# Side Chain by Side Chain: A Nanobody Against a Geoglobus HMA Domain

A methionine juts from a helix of our target, an HMA domain-containing protein from Geoglobus, offering a flexible, greasy side chain near a β-strand. Our binder is a nanobody that reaches both helix and strand. Every structure and binding outcome here is a computer prediction, not a measurement.

Target sequence: MRVKLELSGLTCHGCMMTVKNVLTKEGAKVVSIDLRSAEIEVDGDVERYIKAIERFGYSAKVVEASEP

Starting nanobody: QVQLVETGGGLVQTGGSLRLSCKASGRTFSIFAMGWFRQAPGKERDFVAKIDIYNGATTYADSVKGRFTISRDNASNMVYLLMNNLKPEDTAVYYCAALEKWTEYPGDEKKYDYWGQGTQVTVSS

Co-folded model of the target and the binder:
Amino acid sequence: MRVKLELSGLTCHGCMMTVKNVLTKEGAKVVSIDLRSAEIEVDGDVERYIKAIERFGYSAKVVEASEP
Amino acid sequence: QVQLVETGGGLVQTGGSLRLSCKASGRTFSIFAMGWFRQAPGKERDFVAKIDIYNGATTYADSVKGRFTISRDNASNMVYLLMNNLKPEDTAVYYCAALEKWTEYPGDEKKYDYWGQGTQVTVSS
């Protein structure tokens, strides 16, 4: 499943890379990420990725989801 | 808006060296990475190298690894490509490019947000 997340609270590229690494550690394949959004490929529940991002003080929400 | 300007192209003999430079100007705070592509006559534009502005991490195409070095000067928004041991097959127009994002596919030219106009590098036998 391909998911686009809208990201909030990222003020620098270091923060962006932290989110990328968090998503990767949770098992997502990160296709791309910038300060405002991420594209990921995942199997299963997106909520754990959102919670993992929120643990670092950022916000995330699903804005697009599709099956490959 | 970001503008990229390449300099340093020219004619060099096989085995020679050149250093290309790329100056970024405009709203450069959004640039995550800068890199180089090249296009030989009648060929597609191929990835050469990329450097992440954030941390200096580099990625090279296999065909140039060990011969080319990409480097940066963040204070001046400059990126350099030092090309050593040049071969005739390195002859191409070299383009500077910039990304506002991290991507799994840094060799995909469609991911790049800004492009320079190119500088010619010609390597003679």

Residues are numbered sequentially along each chain, not by an antibody scheme. At the start, the binder's Phe32 (CDR1) and Tyr54 (CDR2) lie against the target's helix around Met17, while CDR3 follows the target's strand from Lys29 to Asp34. Each trial modifies the running best, initially this design, and substitutions are carried forward only if predicted binding improves.

## Trial 1: K101Y

The binder's Lys101, in CDR3, rests against the target's Asp34. Following K101Y, the complex shows impaired predicted binding. The tyrosine still touches Asp34 and also reaches the target's Ser32. That extra contact probably cannot make up for losing a positive charge beside an acidic residue.

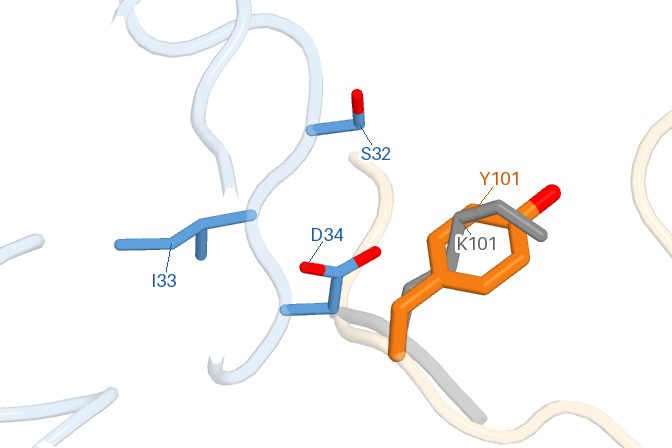
K101Y, with the old side chain in gray, the new one in orange, and the target's Ser32, Ile33 and Asp34 in blue. These views use one predicted model apiece and draw its polar contacts as dashes; the description keeps to bonds found in a majority of the models.

## Trial 2: I53S/Y54G

In CDR2, Ile53 has no consistent contact with the target, while Tyr54 covers the target's His13, Gly14 and Met17. The binder carrying I53S/Y54G is predicted to fall far short of the running best. No reliable binding pose emerges. Stripping an aromatic ring from the helix is a plausible cause, though either substitution could contribute.

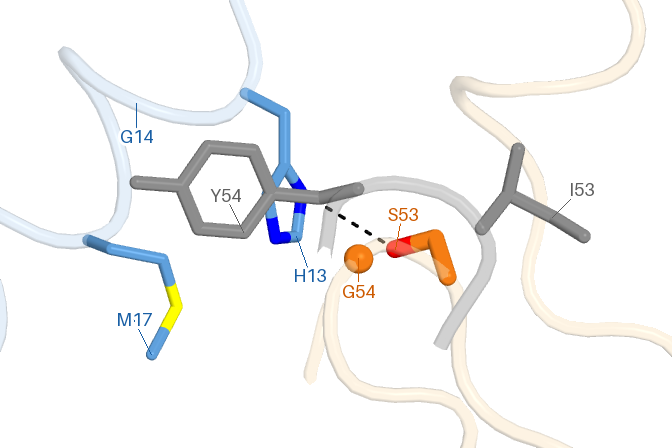
I53S/Y54G with the target's His13, Gly14 and Met17.

## Trial 3: F32W

The binder's Phe32 nestles against the target's His13, Met16 and Met17. With F32W, predicted binding deteriorates sharply relative to the running best. The nanobody's placement becomes uncertain. Tryptophan is still aromatic, but its larger ring system may not fit the space that phenylalanine occupies.

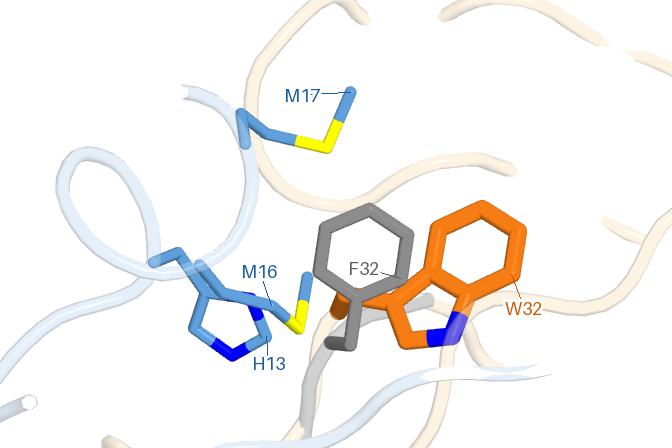
F32W with the target's His13, Met16 and Met17.

## Trial 4: E100H

Glu100, in CDR3, only grazes the target's His13 and Asp34. Following E100H, the modelled complex shows weaker binding. The histidine nevertheless lies against Asp34 and hydrogen-bonds to it, so the contacts do not explain the loss. A new hydrogen bond is no guarantee of a better design.

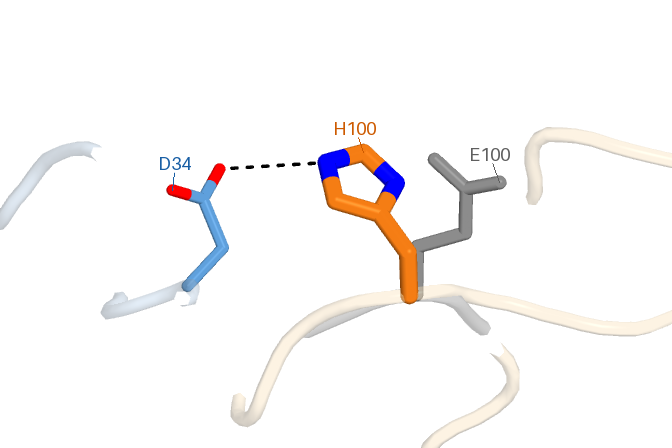
E100H beside the target's Asp34.

## Trial 5: S30R

Ser30, in CDR1, brushes the target's His13. The binder carrying S30R roughly matches the running best in predicted binding, so serine stays. The arginine sits near the target's Arg36, another positive charge, and the binder's Glu104 loses its packing against the target's Val31. Neither change appears costly, perhaps because both lie toward the rim.

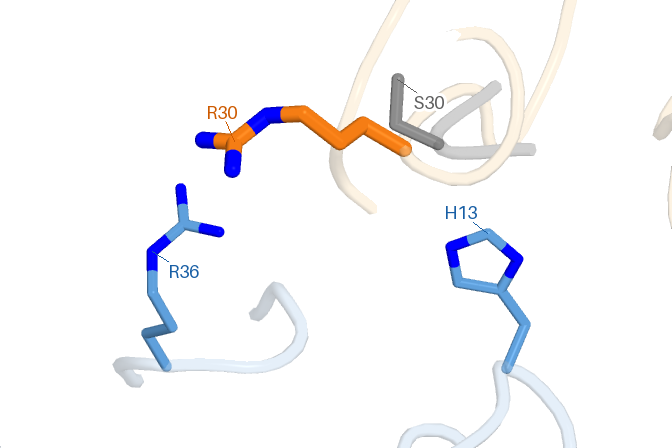
S30R with the target's His13 and Arg36.

## Trial 6: W102Y/Y105H

Trp102, in CDR3, spans helix and strand, touching the target's Met17, Lys20, Val30, Ser32 and Ile33 and making a backbone-to-backbone hydrogen bond with Ile33. The binder's Tyr105 hydrogen-bonds to the target's Lys29. With W102Y/Y105H, predicted binding deteriorates. The pose is too uncertain to assign new contacts. Smaller rings may fail to reach the same partners, but we cannot apportion the loss between them.

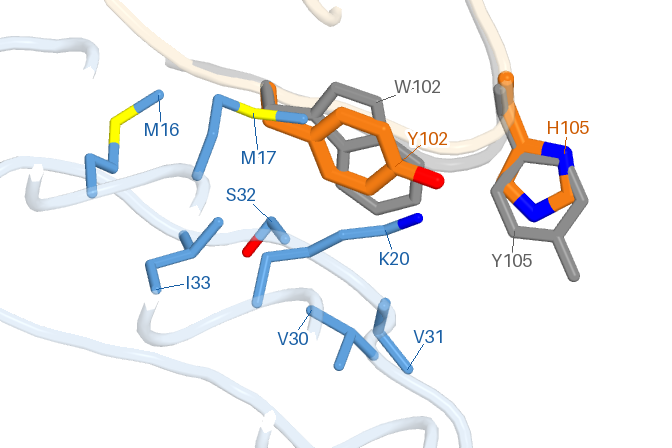
W102Y/Y105H with the target's Met16, Met17, Lys20 and Val30 through Ile33.

## Trial 7: K101E

This substitution reverses the charge of the binder's Lys101, which leans on the target's Asp34. Following K101E, the complex shows severely impaired predicted binding. No dependable pose remains, and repulsion between carboxylates is a likely reason. Together with K101Y, this suggests an order of preference here: positive, then neutral, then negative.

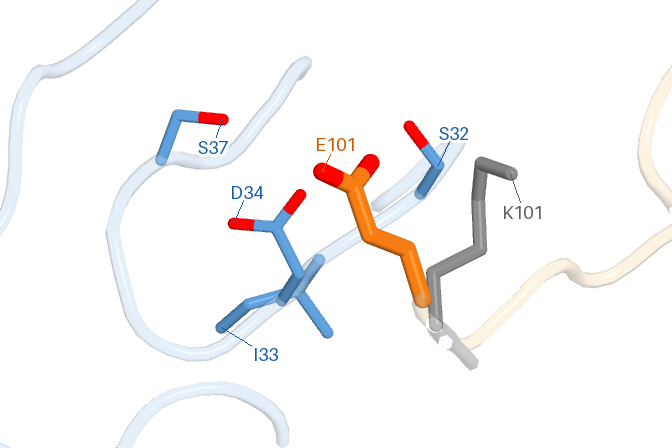
K101E laid onto the earlier design's pose, with the target's Ser32, Ile33, Asp34 and Ser37.

## Trial 8: W102E

Glutamate replaces the binder's Trp102, which lies between Met17 and Lys20 on the target's helix and Val30, Ser32 and Ile33 on its strand. This binder is predicted to underperform the running best by a wide margin. It finds no settled position. Any attraction to Lys20 apparently cannot replace the broad nonpolar face of the indole ring.

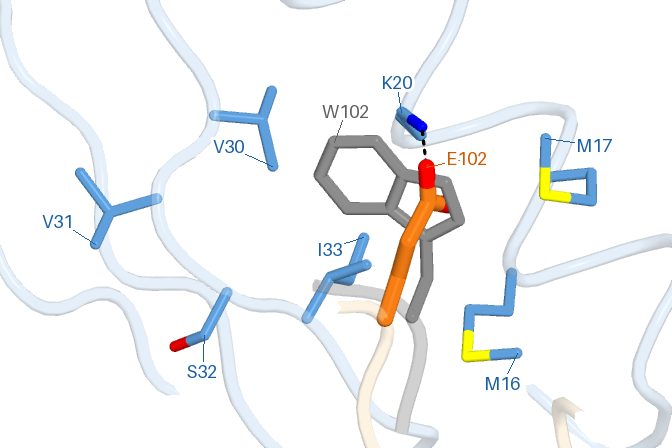
W102E with the target's Met16, Met17, Lys20 and Val30 through Ile33.

## Trial 9: Y54G/K101Y

The binder's Tyr54 contacts the target's His13, Gly14 and Met17, and its Lys101 meets the target's Asp34. With Y54G/K101Y, predicted binding drops steeply relative to the running best. The new contacts cannot be read with confidence. Because K101Y alone carries a milder penalty, the missing Tyr54 ring, or the flexibility glycine introduces, probably adds to the damage.

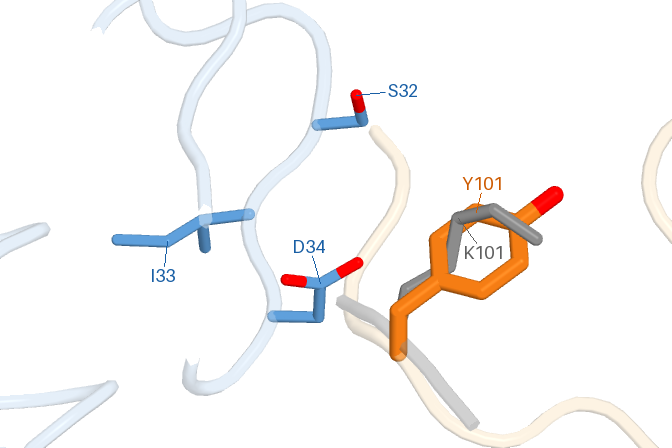
The K101Y substitution of this pair, with the target's Ser32, Ile33 and Asp34.

## Trial 10: W102K

Lysine now replaces the binder's Trp102, which bridges the target's strand and the helical Met17 and Lys20. Following W102K, computed binding is greatly impaired. The complex has no well-defined arrangement. Repulsion from Lys20 may contribute, but since both charges fare badly here, loss of the large ring is the simpler inference.

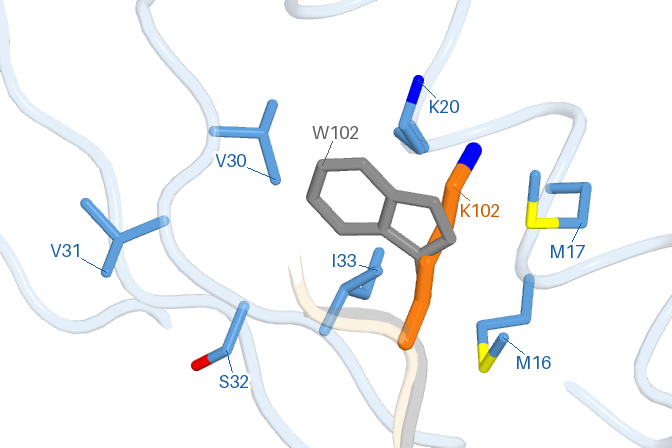
W102K laid onto the earlier design's pose, with the target's Met16, Met17, Lys20 and Val30 through Ile33.

## Trial 11: F32Q

A polar amide replaces the binder's Phe32 ring beside the target's His13, Met16 and Met17. The binder carrying F32Q is expected to bind far less well than the running best. Its pose is unresolved. Methionines pack well against aromatic faces, and glutamine probably offers a poor substitute while being costly to remove from water.

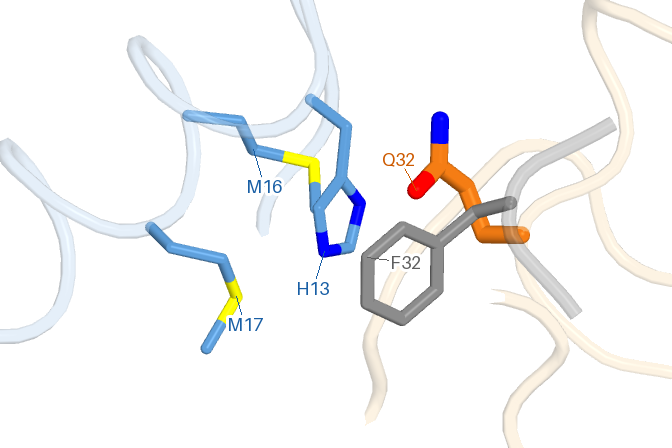
F32Q with the target's His13, Met16 and Met17.

## Trial 12: F29N/S30N

Phe29 and Ser30, both in CDR1, make only glancing contact with the target's His13. With F29N/S30N, predicted binding remains essentially unchanged, and the pair is not kept. Both asparagines skim His13, and Asn30 also brushes the target's Leu35. An aromatic residue that covers so little of the target seems to be replaceable.

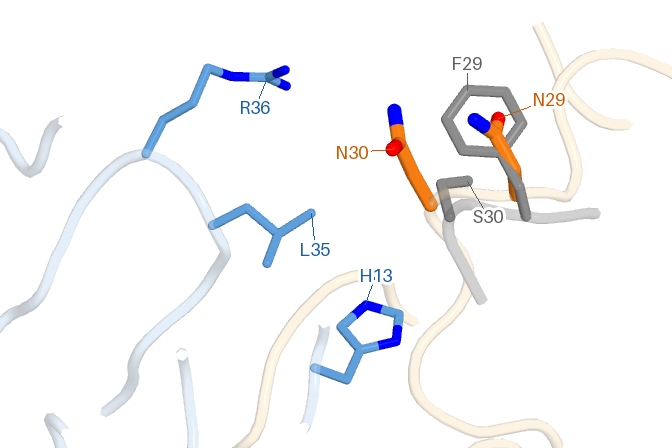
F29N/S30N with the target's His13, Leu35 and Arg36.

## Trial 13: S30Q/F32K

The binder's Ser30 lightly touches the target's His13, while its Phe32 presses against that histidine and the target's Met16 and Met17. Following S30Q/F32K, the complex shows much poorer predicted binding. There is no trustworthy pose to inspect. Burying a charge against methionines is a reasonable suspect, although this trial does not isolate it.

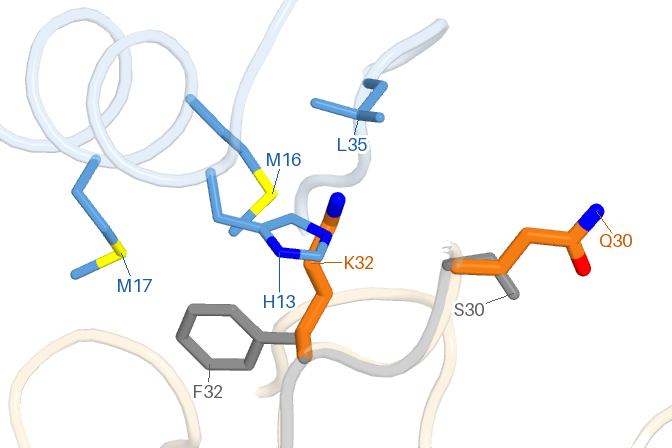
S30Q/F32K laid onto the earlier design's pose, with the target's His13, Met16, Met17 and Leu35.

## Trial 14: F32Y

This substitution adds a hydroxyl to the binder's Phe32, the ring facing the target's His13, Met16 and Met17. The resulting binder trails the running best badly in predicted binding. It cannot be placed with confidence. The ring's tip may have neither room nor a partner for a polar group, so even a conservative substitution can be disruptive.

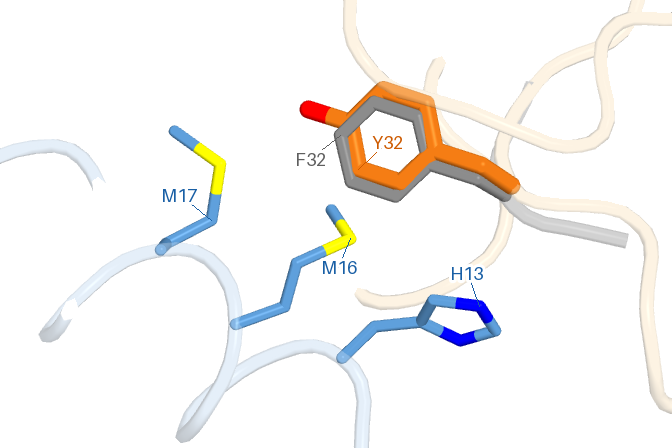
F32Y with the target's His13, Met16 and Met17.

## Trial 15: F32I/E104K

The binder's Phe32 sits on the target's His13, Met16 and Met17. Glu104, in CDR3, lies against the target's Val31, and their backbones share a hydrogen bond. With F32I/E104K, predicted binding deteriorates greatly. No clear pose results. Branched isoleucine may be unable to mimic a flat ring, but the charge reversal could also matter.

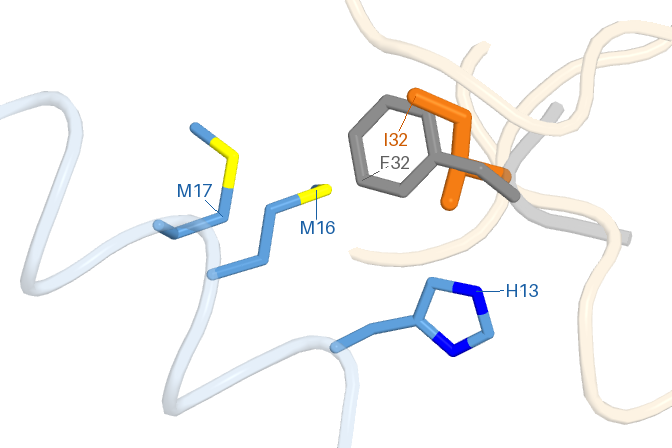
The F32I substitution of this pair, with the target's His13, Met16 and Met17.

## Trial 16: S30Q/I31Y

Ser30 and Ile31, in CDR1, scarcely reach the target's His13. Following S30Q/I31Y, modelled binding is heavily impaired. The pose becomes unreliable, and the faint original contacts do not explain why. Since position 30 tolerates other side chains, a bulky Tyr31 may be disturbing the loop beside Phe32, though neither substitution is tested alone.

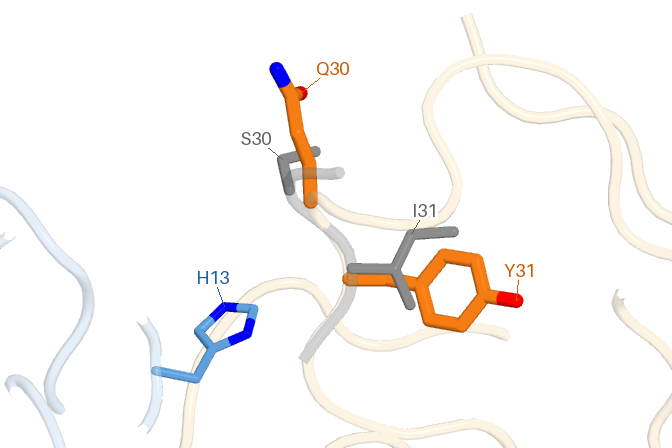
S30Q/I31Y beside the target's His13.

## Trial 17: E104I

Isoleucine replaces the binder's Glu104, which meets the target's Val31 through packing and a backbone hydrogen bond. The binder carrying E104I outperforms the running best in predicted binding and takes its place.

Ile104 keeps both interactions. The binder's Thr103 gains a hydrogen bond to the backbone of Val31, while Trp102 loses its contact with the target's Ser32. Isoleucine is a nonpolar partner for valine and favors an extended backbone, so it may help CDR3 settle along the strand.

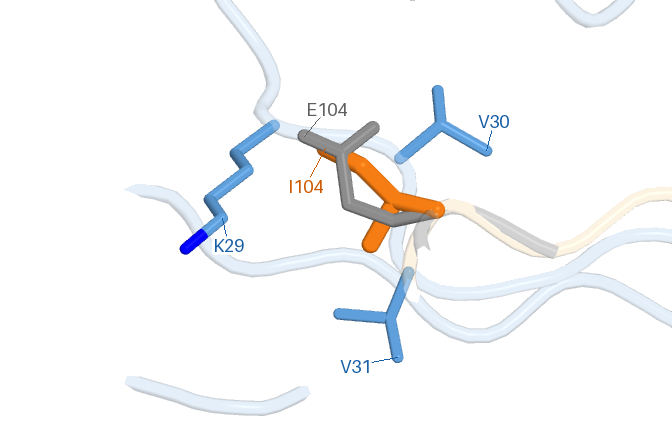
E104I with the target's Lys29, Val30 and Val31.

## Trial 18: S30E

In the running best, now carrying E104I, Ser30 still only grazes the target's His13. With S30E, predicted binding stays about the same, so the running best stands. Glu30 forms a salt bridge with the target's Arg36 and a backbone hydrogen bond with His13. At an exposed rim, competition from water may leave such bonds with little net value.

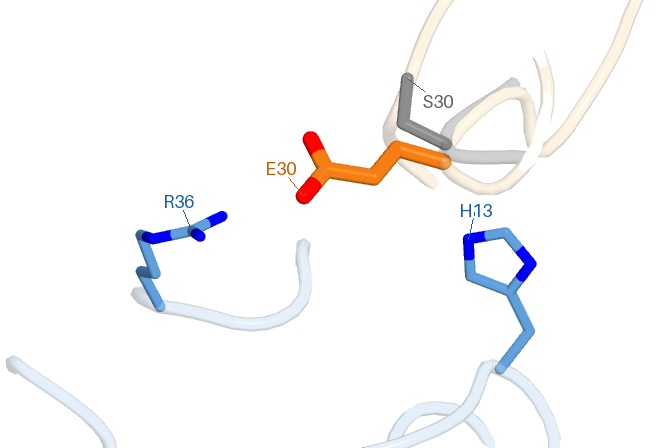
S30E with the target's His13 and Arg36.

## Trial 19: S30E/P106Y

The binder's Ser30 skims the target's His13, and Pro106, in CDR3, has no lasting contact with the target. Following S30E/P106Y, the complex shows improved predicted binding, and both substitutions are carried forward.

Here Glu30 merely brushes His13 and Tyr106 has no regular partner on the target, so the contacts do not explain the gain. Because S30E alone changes little, P106Y appears to make the difference, by itself or together with Glu30. Replacing a rigid proline might let CDR3 adopt a more suitable shape.

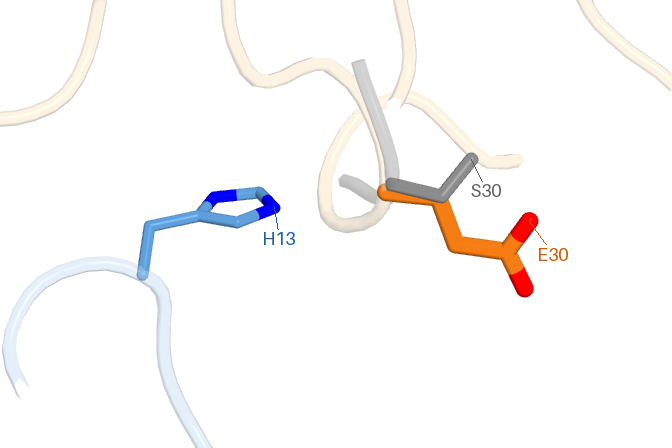
The S30E substitution of this pair, beside the target's His13.

## The final design: S30E/E104I/P106Y

The best design overall has this sequence: QVQLVETGGGLVQTGGSLRLSCKASGRTFEIFAMGWFRQAPGKERDFVAKIDIYNGATTYADSVKGRFTISRDNASNMVYLLMNNLKPEDTAVYYCAALEKWTIYYGDEKKYDYWGQGTQVTVSS

It is predicted to bind far better than the starting nanobody, although confidence in its modelled interface is only moderate. The original helix contacts remain. The binder's Trp102 again touches the target's Ser32, and its Tyr105 now rests against the target's Val31 instead of hydrogen-bonding to Lys29.

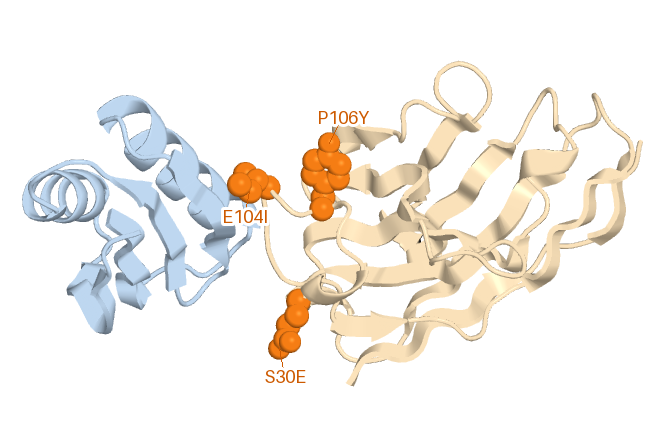
The final complex, with the target in pale blue, the binder in pale orange, and the S30E/E104I/P106Y side chains as orange spheres.

## What this target wants from a binder

The predictions favor aromatic cover for the target's helix around Met17. Binder position 32 wants phenylalanine, with even tyrosine and tryptophan faring much worse. Position 54 does best keeping its tyrosine, and position 102 the tryptophan that links helix to strand.

Along the strand, the predictions favor lysine at binder position 101 beside the target's Asp34, backbone pairing with the target's Val31 and Ile33, and a nonpolar, branched isoleucine at binder position 104. Tyrosine at 106 appears to help indirectly, at least alongside Glu30.

The substitutions to avoid are those that reshape the central rings, put a charge at binder position 102, or remove the positive charge at 101. Added polar contacts deserve caution too: they bring no clear predicted gain at binder position 30 and accompany a loss at 100.